# Editing an antibody Fv against Cas2

The surface this Fv covers on the bacterial CRISPR-associated endoribonuclease Cas2 is mostly helical. One helix presents a mixture of charged, polar and aliphatic side chains, then runs into a loop of prolines and glycines. Another helical stretch and a few strand residues complete the site.

Target sequence: MWVFVMFDLPVGTKKERKMATTFRNDLLDLGFEMSQFSVYQKYCPSTEKAEAVGDQIQLRLPPGGKVDILTVTDRQFGNMRRFYAQKVSEENDGRPKQLQLF

Starting Fv: VH: QVQLVQSGAEVKKPGASVKVSCKASGYDFADYIMNWVRQAPGQGLEWMGWINIGRGTTNYAQKVQGRVTMTADTSTSTAYMDLRSLRSDDTAVYYCARLDPISDKLGMDVWGQGTTVTVSS VL: DIVMTQTPLSLSVTPGQPASISCKSSQSLLEFLGNSYLYWYLQKPGQPPQLLIYKASNRASGVPDRFSGSGSGTDFTLKISRVEAEDVGIYYCMQFFRISFTFGQGTKVEIK

All structures and binding outcomes here are computed predictions, and none comes from an experiment. Numbering is sequential along each chain, with the binder's chains marked VH and VL. Each design makes one edit to the parent sequence, meaning the best design so far, and is compared with it.

## VL Ile99Asp

The prediction for VL Ile99Asp is greatly impaired binding. In the parent sequence, this CDR-L3 isoleucine lies against target Asp55 and Gln58, and its backbone hydrogen-bonds to Asp55. The variant cannot be placed reliably. Losing the isoleucine's fit is the likely problem, perhaps made worse by putting one carboxylate beside another.

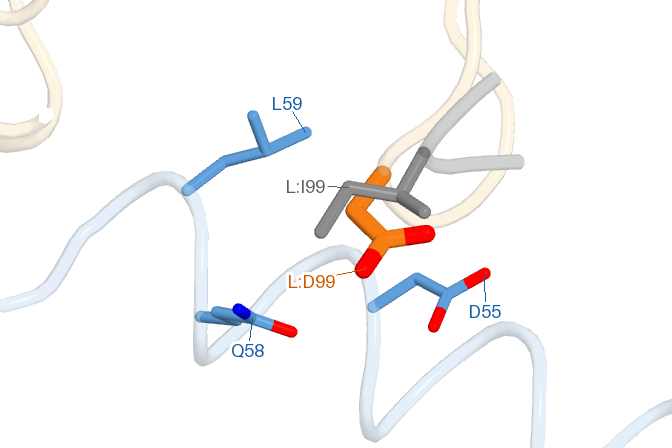
VL Ile99Asp overlaid on the parent pose near target Asp55, Gln58 and Leu59, with the old side chain gray, the new one orange and target residues blue. Each close-up shows one of several predicted models, with close polar atoms joined by dashes; a bond that most other predictions lack is treated as absent in the text.

## VL Phe97Pro

VL Phe97Pro is predicted to leave the Fv a much weaker binder. The CDR-L3 phenylalanine rests on target Ala52 and makes a backbone hydrogen bond to Gln56. No dependable pose emerges with proline, which removes the aromatic ring and may bend the main chain away from that bond.

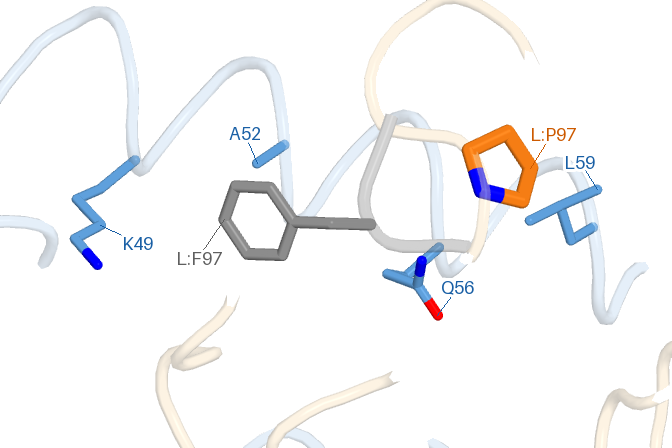
VL Phe97Pro overlaid on the parent pose, with target Lys49, Ala52, Gln56 and Leu59.

## VH Leu99Ile

With VH Leu99Ile, predicted affinity falls sharply. This CDR-H3 leucine only grazes target Leu59, and the variant's placement is uncertain. So slight a contact does not explain so large a loss.

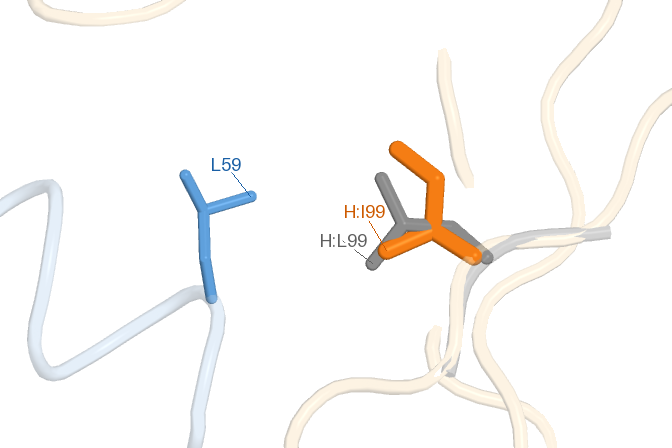
VH Leu99Ile overlaid on the parent pose beside target Leu59.

## VL Ile99Leu

Against Cas2, the VL Ile99Leu form is predicted to perform far worse than the parent sequence. The packing against target Asp55 and Gln58 gives way to a poorly defined complex. Leucine matches isoleucine in size and is similarly hydrophobic, which suggests that the position of the branch matters here.

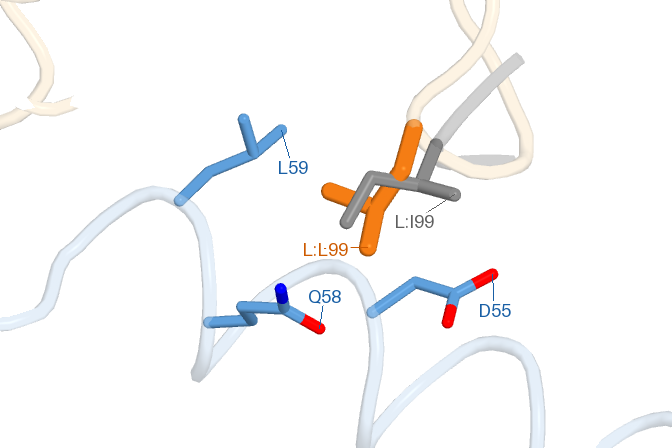
VL Ile99Leu with target Asp55, Gln58 and Leu59.

## VL Tyr37Asp

Modelling VL Tyr37Asp gives severely impaired binding. The CDR-L1 tyrosine leans on target Gln56. Aspartate is probably too short to replace the ring there, although the variant yields no trustworthy structure in which to check this.

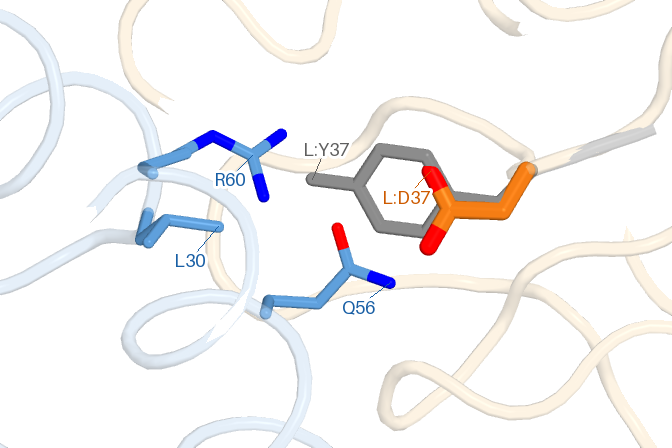
VL Tyr37Asp overlaid on the parent pose, with target Leu30, Gln56 and Arg60.

## VL Tyr37Asn

VL Tyr37Asn is expected to make the Fv a far weaker binder. Again the contact with target Gln56 gives way to an unresolved pose. Since a neutral amide fails too, the missing aromatic side chain is a likelier common cause than charge.

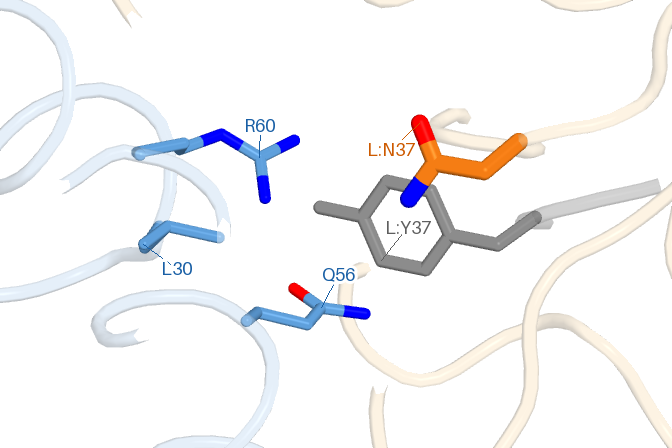
VL Tyr37Asn with target Leu30, Gln56 and Arg60.

## VL Glu31Asp

With VL Glu31Asp, computed affinity falls, though less steeply than in the preceding designs. This CDR-L1 glutamate just brushes target Leu30, and the variant has no settled placement. The charge is unchanged, so shorter reach may matter, but the contacts do not establish that.

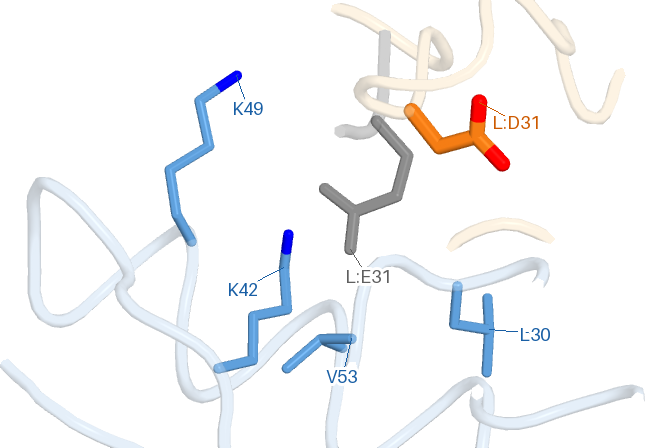
VL Glu31Asp with target Leu30, Lys42, Lys49 and Val53.

## VL Ile99Tyr

The VL Ile99Tyr form is predicted to fare far worse against Cas2 than the parent sequence. Its pose is too uncertain to read. A bulky ring plausibly cannot reproduce the compact fit of isoleucine against target Asp55 and Gln58, consistent with a position that rejects even leucine.

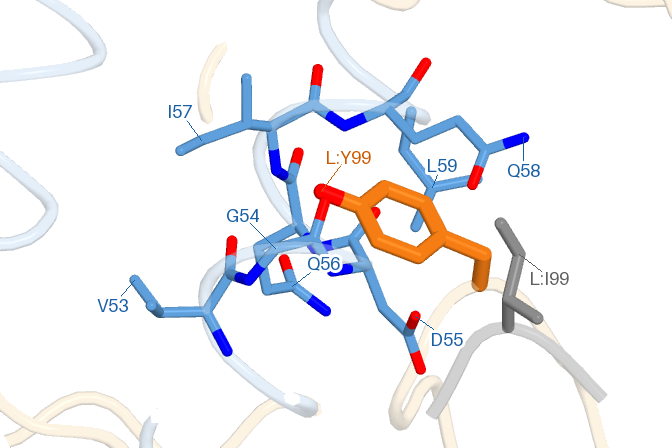
VL Ile99Tyr overlaid on the parent pose along target Val53 to Leu59.

## VL Ala56Val

The computed result for VL Ala56Val is greatly impaired binding. This CDR-L2 alanine has no persistent contact with Cas2, and the variant cannot be positioned with confidence. The contacts offer no explanation, though the larger side chain might disturb packing within the Fv.

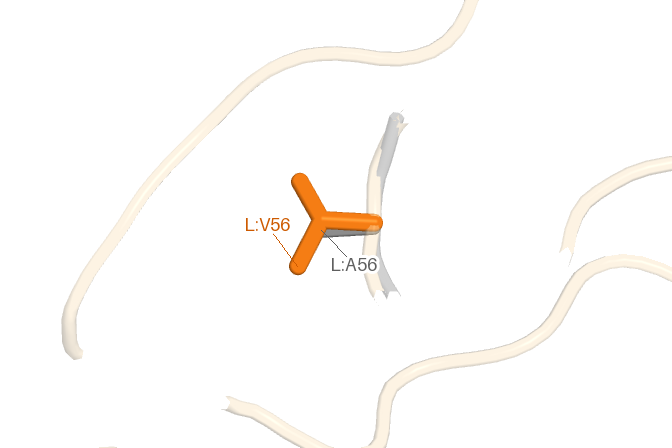
VL Ala56Val overlaid on the parent pose, with no target residue near enough to draw.

## VH Ile33Leu

VH Ile33Leu leaves the Fv a much weaker binder in the prediction. The CDR-H1 isoleucine sits against target Leu59, as do VH Trp50 and VL Phe101. The variant lacks a reliable pose; moving the branch may spoil the fit of this hydrophobic cluster. The starting Fv is still the parent sequence.

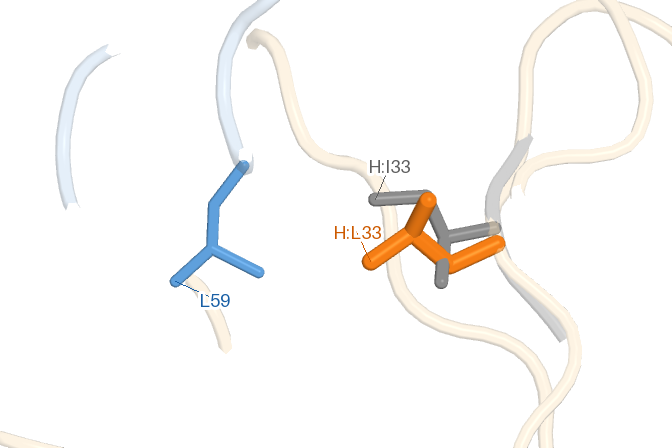
VH Ile33Leu beside target Leu59.

## VL Phe32Asp

With VL Phe32Asp, predicted affinity rises sharply. The CDR-L1 phenylalanine lies against target Gly31 and Lys42, whereas aspartate forms salt bridges with both Lys42 and Lys49. A ring can cover part of a lysine, but a carboxylate also balances its charge, which probably suits this basic patch better. The edit is carried forward into the parent sequence.

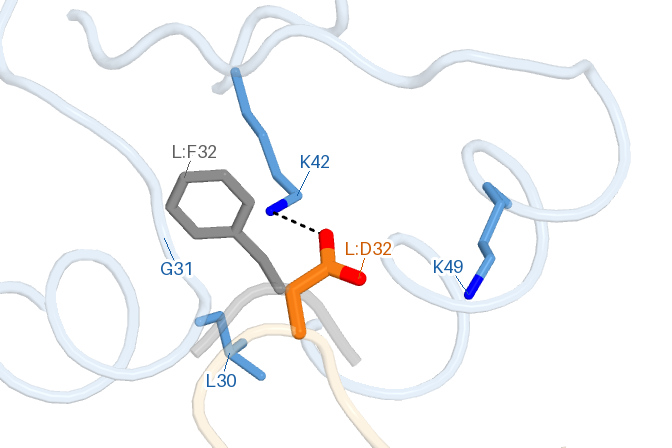
VL Phe32Asp with target Leu30, Gly31, Lys42 and Lys49.

## VH Asn52Val

Against Cas2, the VH Asn52Val form is computed to perform far worse than the new parent sequence. The CDR-H2 asparagine makes only glancing contact with target Leu61, and the valine design has no well-defined pose. That contact hardly accounts for the loss; a polar amide may be needed here, perhaps to shape the loop.

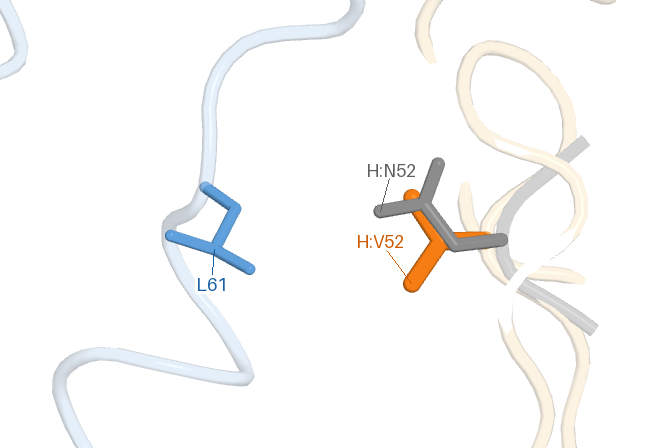
VH Asn52Val beside target Leu61.

## VL Arg98Asn

The prediction for VL Arg98Asn is much poorer binding. The CDR-L3 arginine extends across target Glu51 and Ala52 and forms a salt bridge with Asp55. Asparagine merely touches Asp55. This acidic face of the helix seems to call for both length and positive charge, and the short amide supplies neither.

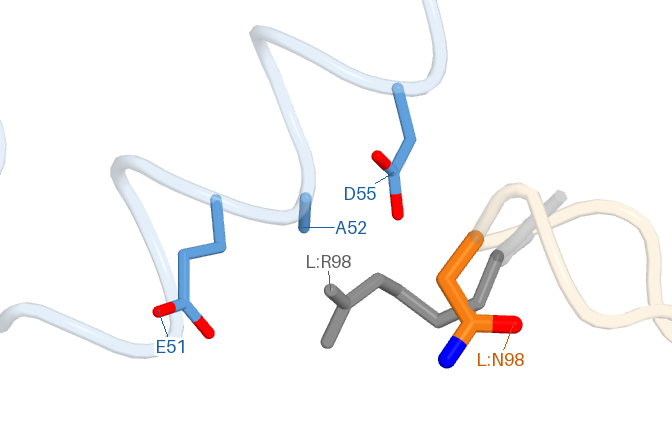
VL Arg98Asn with target Glu51, Ala52 and Asp55.

## VH Arg55Gly

VH Arg55Gly is predicted to leave a far weaker binder. The CDR-H2 arginine lies along target Leu61 and Pro63 and hydrogen-bonds to the backbone of Pro62, Gly64 and Gly65. Glycine only skims Pro62 and Pro63. A guanidinium group is well suited to exposed loop carbonyls, so this probably removes an anchor.

Elsewhere, VH Asp31 loses its packing with target Met19, VL Tyr37 loses a hydrogen bond to target Arg60, and VL Lys55 is no longer close to that arginine. These changes suggest a wider shift of the Fv.

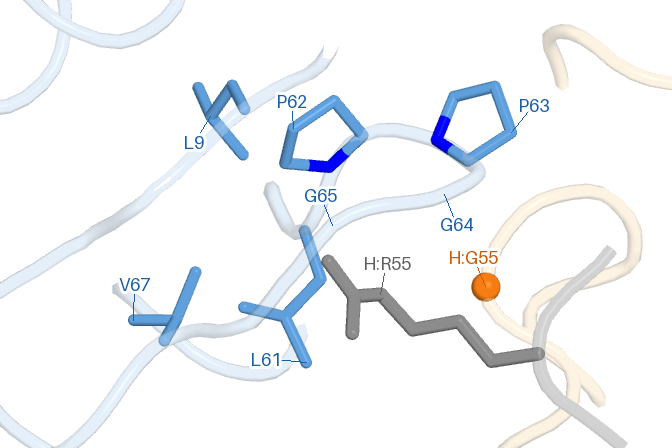
VH Arg55Gly with target Leu9, Val67 and the loop from Leu61 to Gly65.

## VL Ile99Gln

With VL Ile99Gln, modelled affinity drops steeply. In the current parent sequence, the isoleucine touches target Asp55, Gln58 and Leu59. Glutamine keeps the backbone hydrogen bond and packing with Asp55 but loses the other contacts. Taken with aspartate, leucine and tyrosine, this points to a need for isoleucine's particular nonpolar, beta-branched shape.

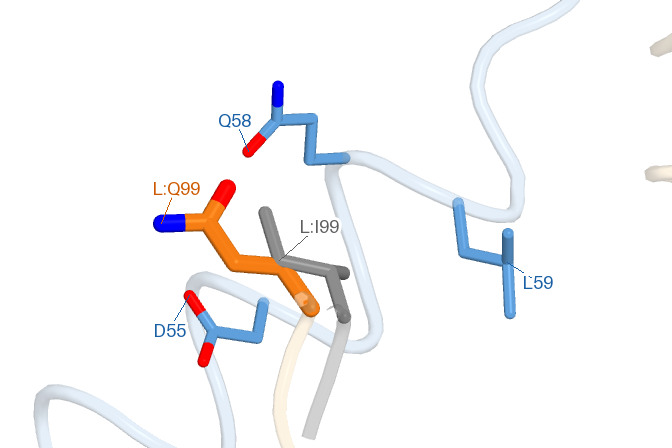
VL Ile99Gln with target Asp55, Gln58 and Leu59.

## VL Leu33Asn

The VL Leu33Asn form is predicted to perform far better against Cas2 than the parent sequence. The CDR-L1 leucine rests on target Asp29 and Gly31. Asparagine gives up the glycine contact but stays against Asp29 and hydrogen-bonds to it, plausibly a better partner for a carboxylate than hydrocarbon is. VL Lys55 also ceases to sit near target Arg60, which may ease repulsion. The edit joins VL Phe32Asp in the parent sequence.

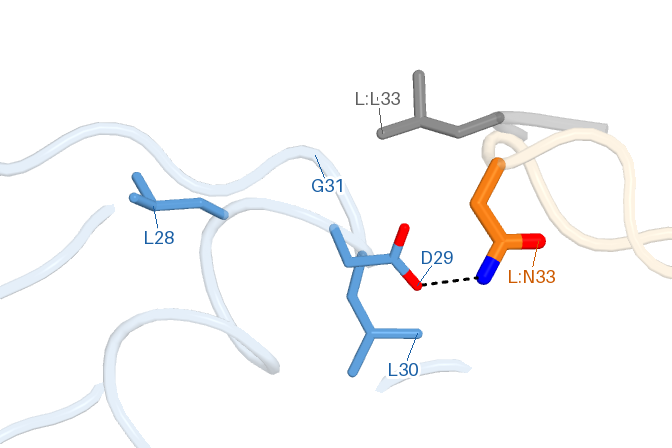
VL Leu33Asn with target Leu28, Asp29, Leu30 and Gly31.

## VL Phe96Asn

Modelling VL Phe96Asn gives improved binding, by a smaller margin than the earlier gains. This CDR-L3 position keeps its backbone hydrogen bond to target Gln56 and picks up a contact with Leu59 that the parent sequence lacks.

VH Leu99 and VH Leu106 also close onto target Leu59 as VL Ile99 releases it, and VH Asn52 gains a hydrogen bond to the backbone of target Leu61. The smaller side chain may let VH settle more closely on the helix. This edit is carried forward too.

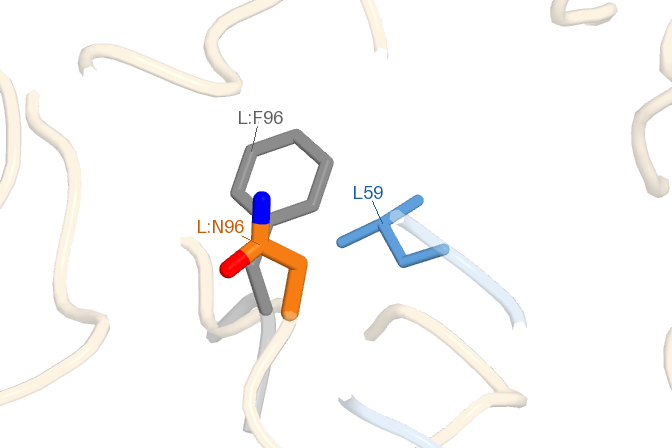
VL Phe96Asn beside target Leu59.

## VH Leu99Ile, revisited

On this parent sequence, VH Leu99Ile is predicted to leave an about equally good binder. The leucine now sits against target Leu59, while isoleucine makes no lasting contact, so that packing appears dispensable. The same edit is very costly in the starting Fv; perhaps the revised interface has enough support elsewhere to absorb it. The parent sequence keeps leucine.

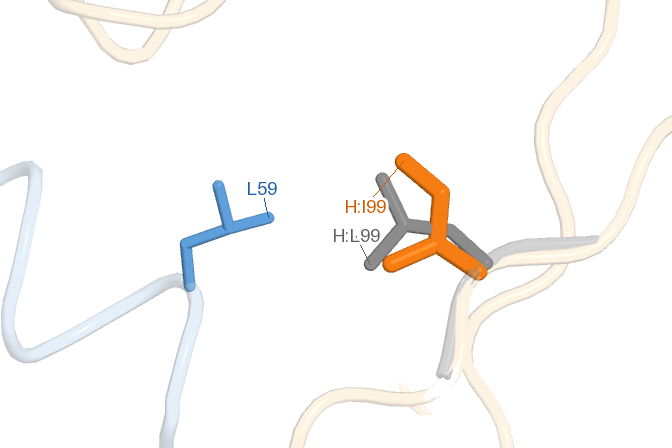
VH Leu99Ile beside target Leu59.

## VL Phe32Asp + VL Leu33Asn + VL Phe96Asn

The best design overall combines these three edits. It is predicted to bind far better than the starting Fv, and its interface is modelled with confidence.

Final Fv: VH: QVQLVQSGAEVKKPGASVKVSCKASGYDFADYIMNWVRQAPGQGLEWMGWINIGRGTTNYAQKVQGRVTMTADTSTSTAYMDLRSLRSDDTAVYYCARLDPISDKLGMDVWGQGTTVTVSS VL: DIVMTQTPLSLSVTPGQPASISCKSSQSLLEDNGNSYLYWYLQKPGQPPQLLIYKASNRASGVPDRFSGSGSGTDFTLKISRVEAEDVGIYYCMQNFRISFTFGQGTKVEIK

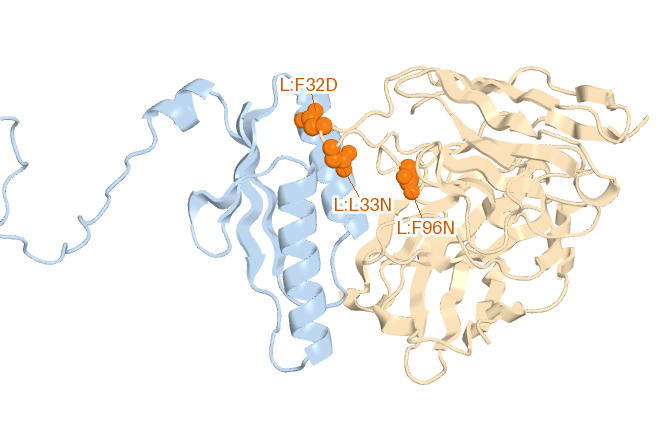
The whole final complex, with Cas2 pale blue, the Fv pale orange and the side chains that differ from the start as orange spheres.

## What Cas2 wants from a binder

The predictions favor closely fitted packing along the target helix that carries Gln56 and Leu59. VH Ile33, VH Leu106 and VL Phe101 gather around target Leu59, with a small asparagine preferred to phenylalanine at VL position 96. VL Ile99 fits against target Asp55 and Gln58, and the rings of VL Tyr37 and VL Phe97 cover target Gln56 and Ala52 respectively. The CDR-L3 backbone adds hydrogen bonds to the same helix.

Around this core, they favor matched polar chemistry. VL Asp32 pairs with target Lys42 and Lys49, and in the final design VL Glu31 also reaches that Lys42. VL Asn33 offers an amide to target Asp29, VL Arg98 bridges target Glu51 and Asp55, and VH Asn52 and VH Arg55 engage the backbone of the target loop from Leu61 to Gly65.

The predictions disfavor the original hydrophobic residues at VL positions 32 and 33, shortening either arginine or VL Glu31, and removing the rings at VL positions 37 and 97. They also argue against treating leucine and isoleucine as interchangeable, or assuming that a residue with no steady target contact, such as VL Ala56, is free to change.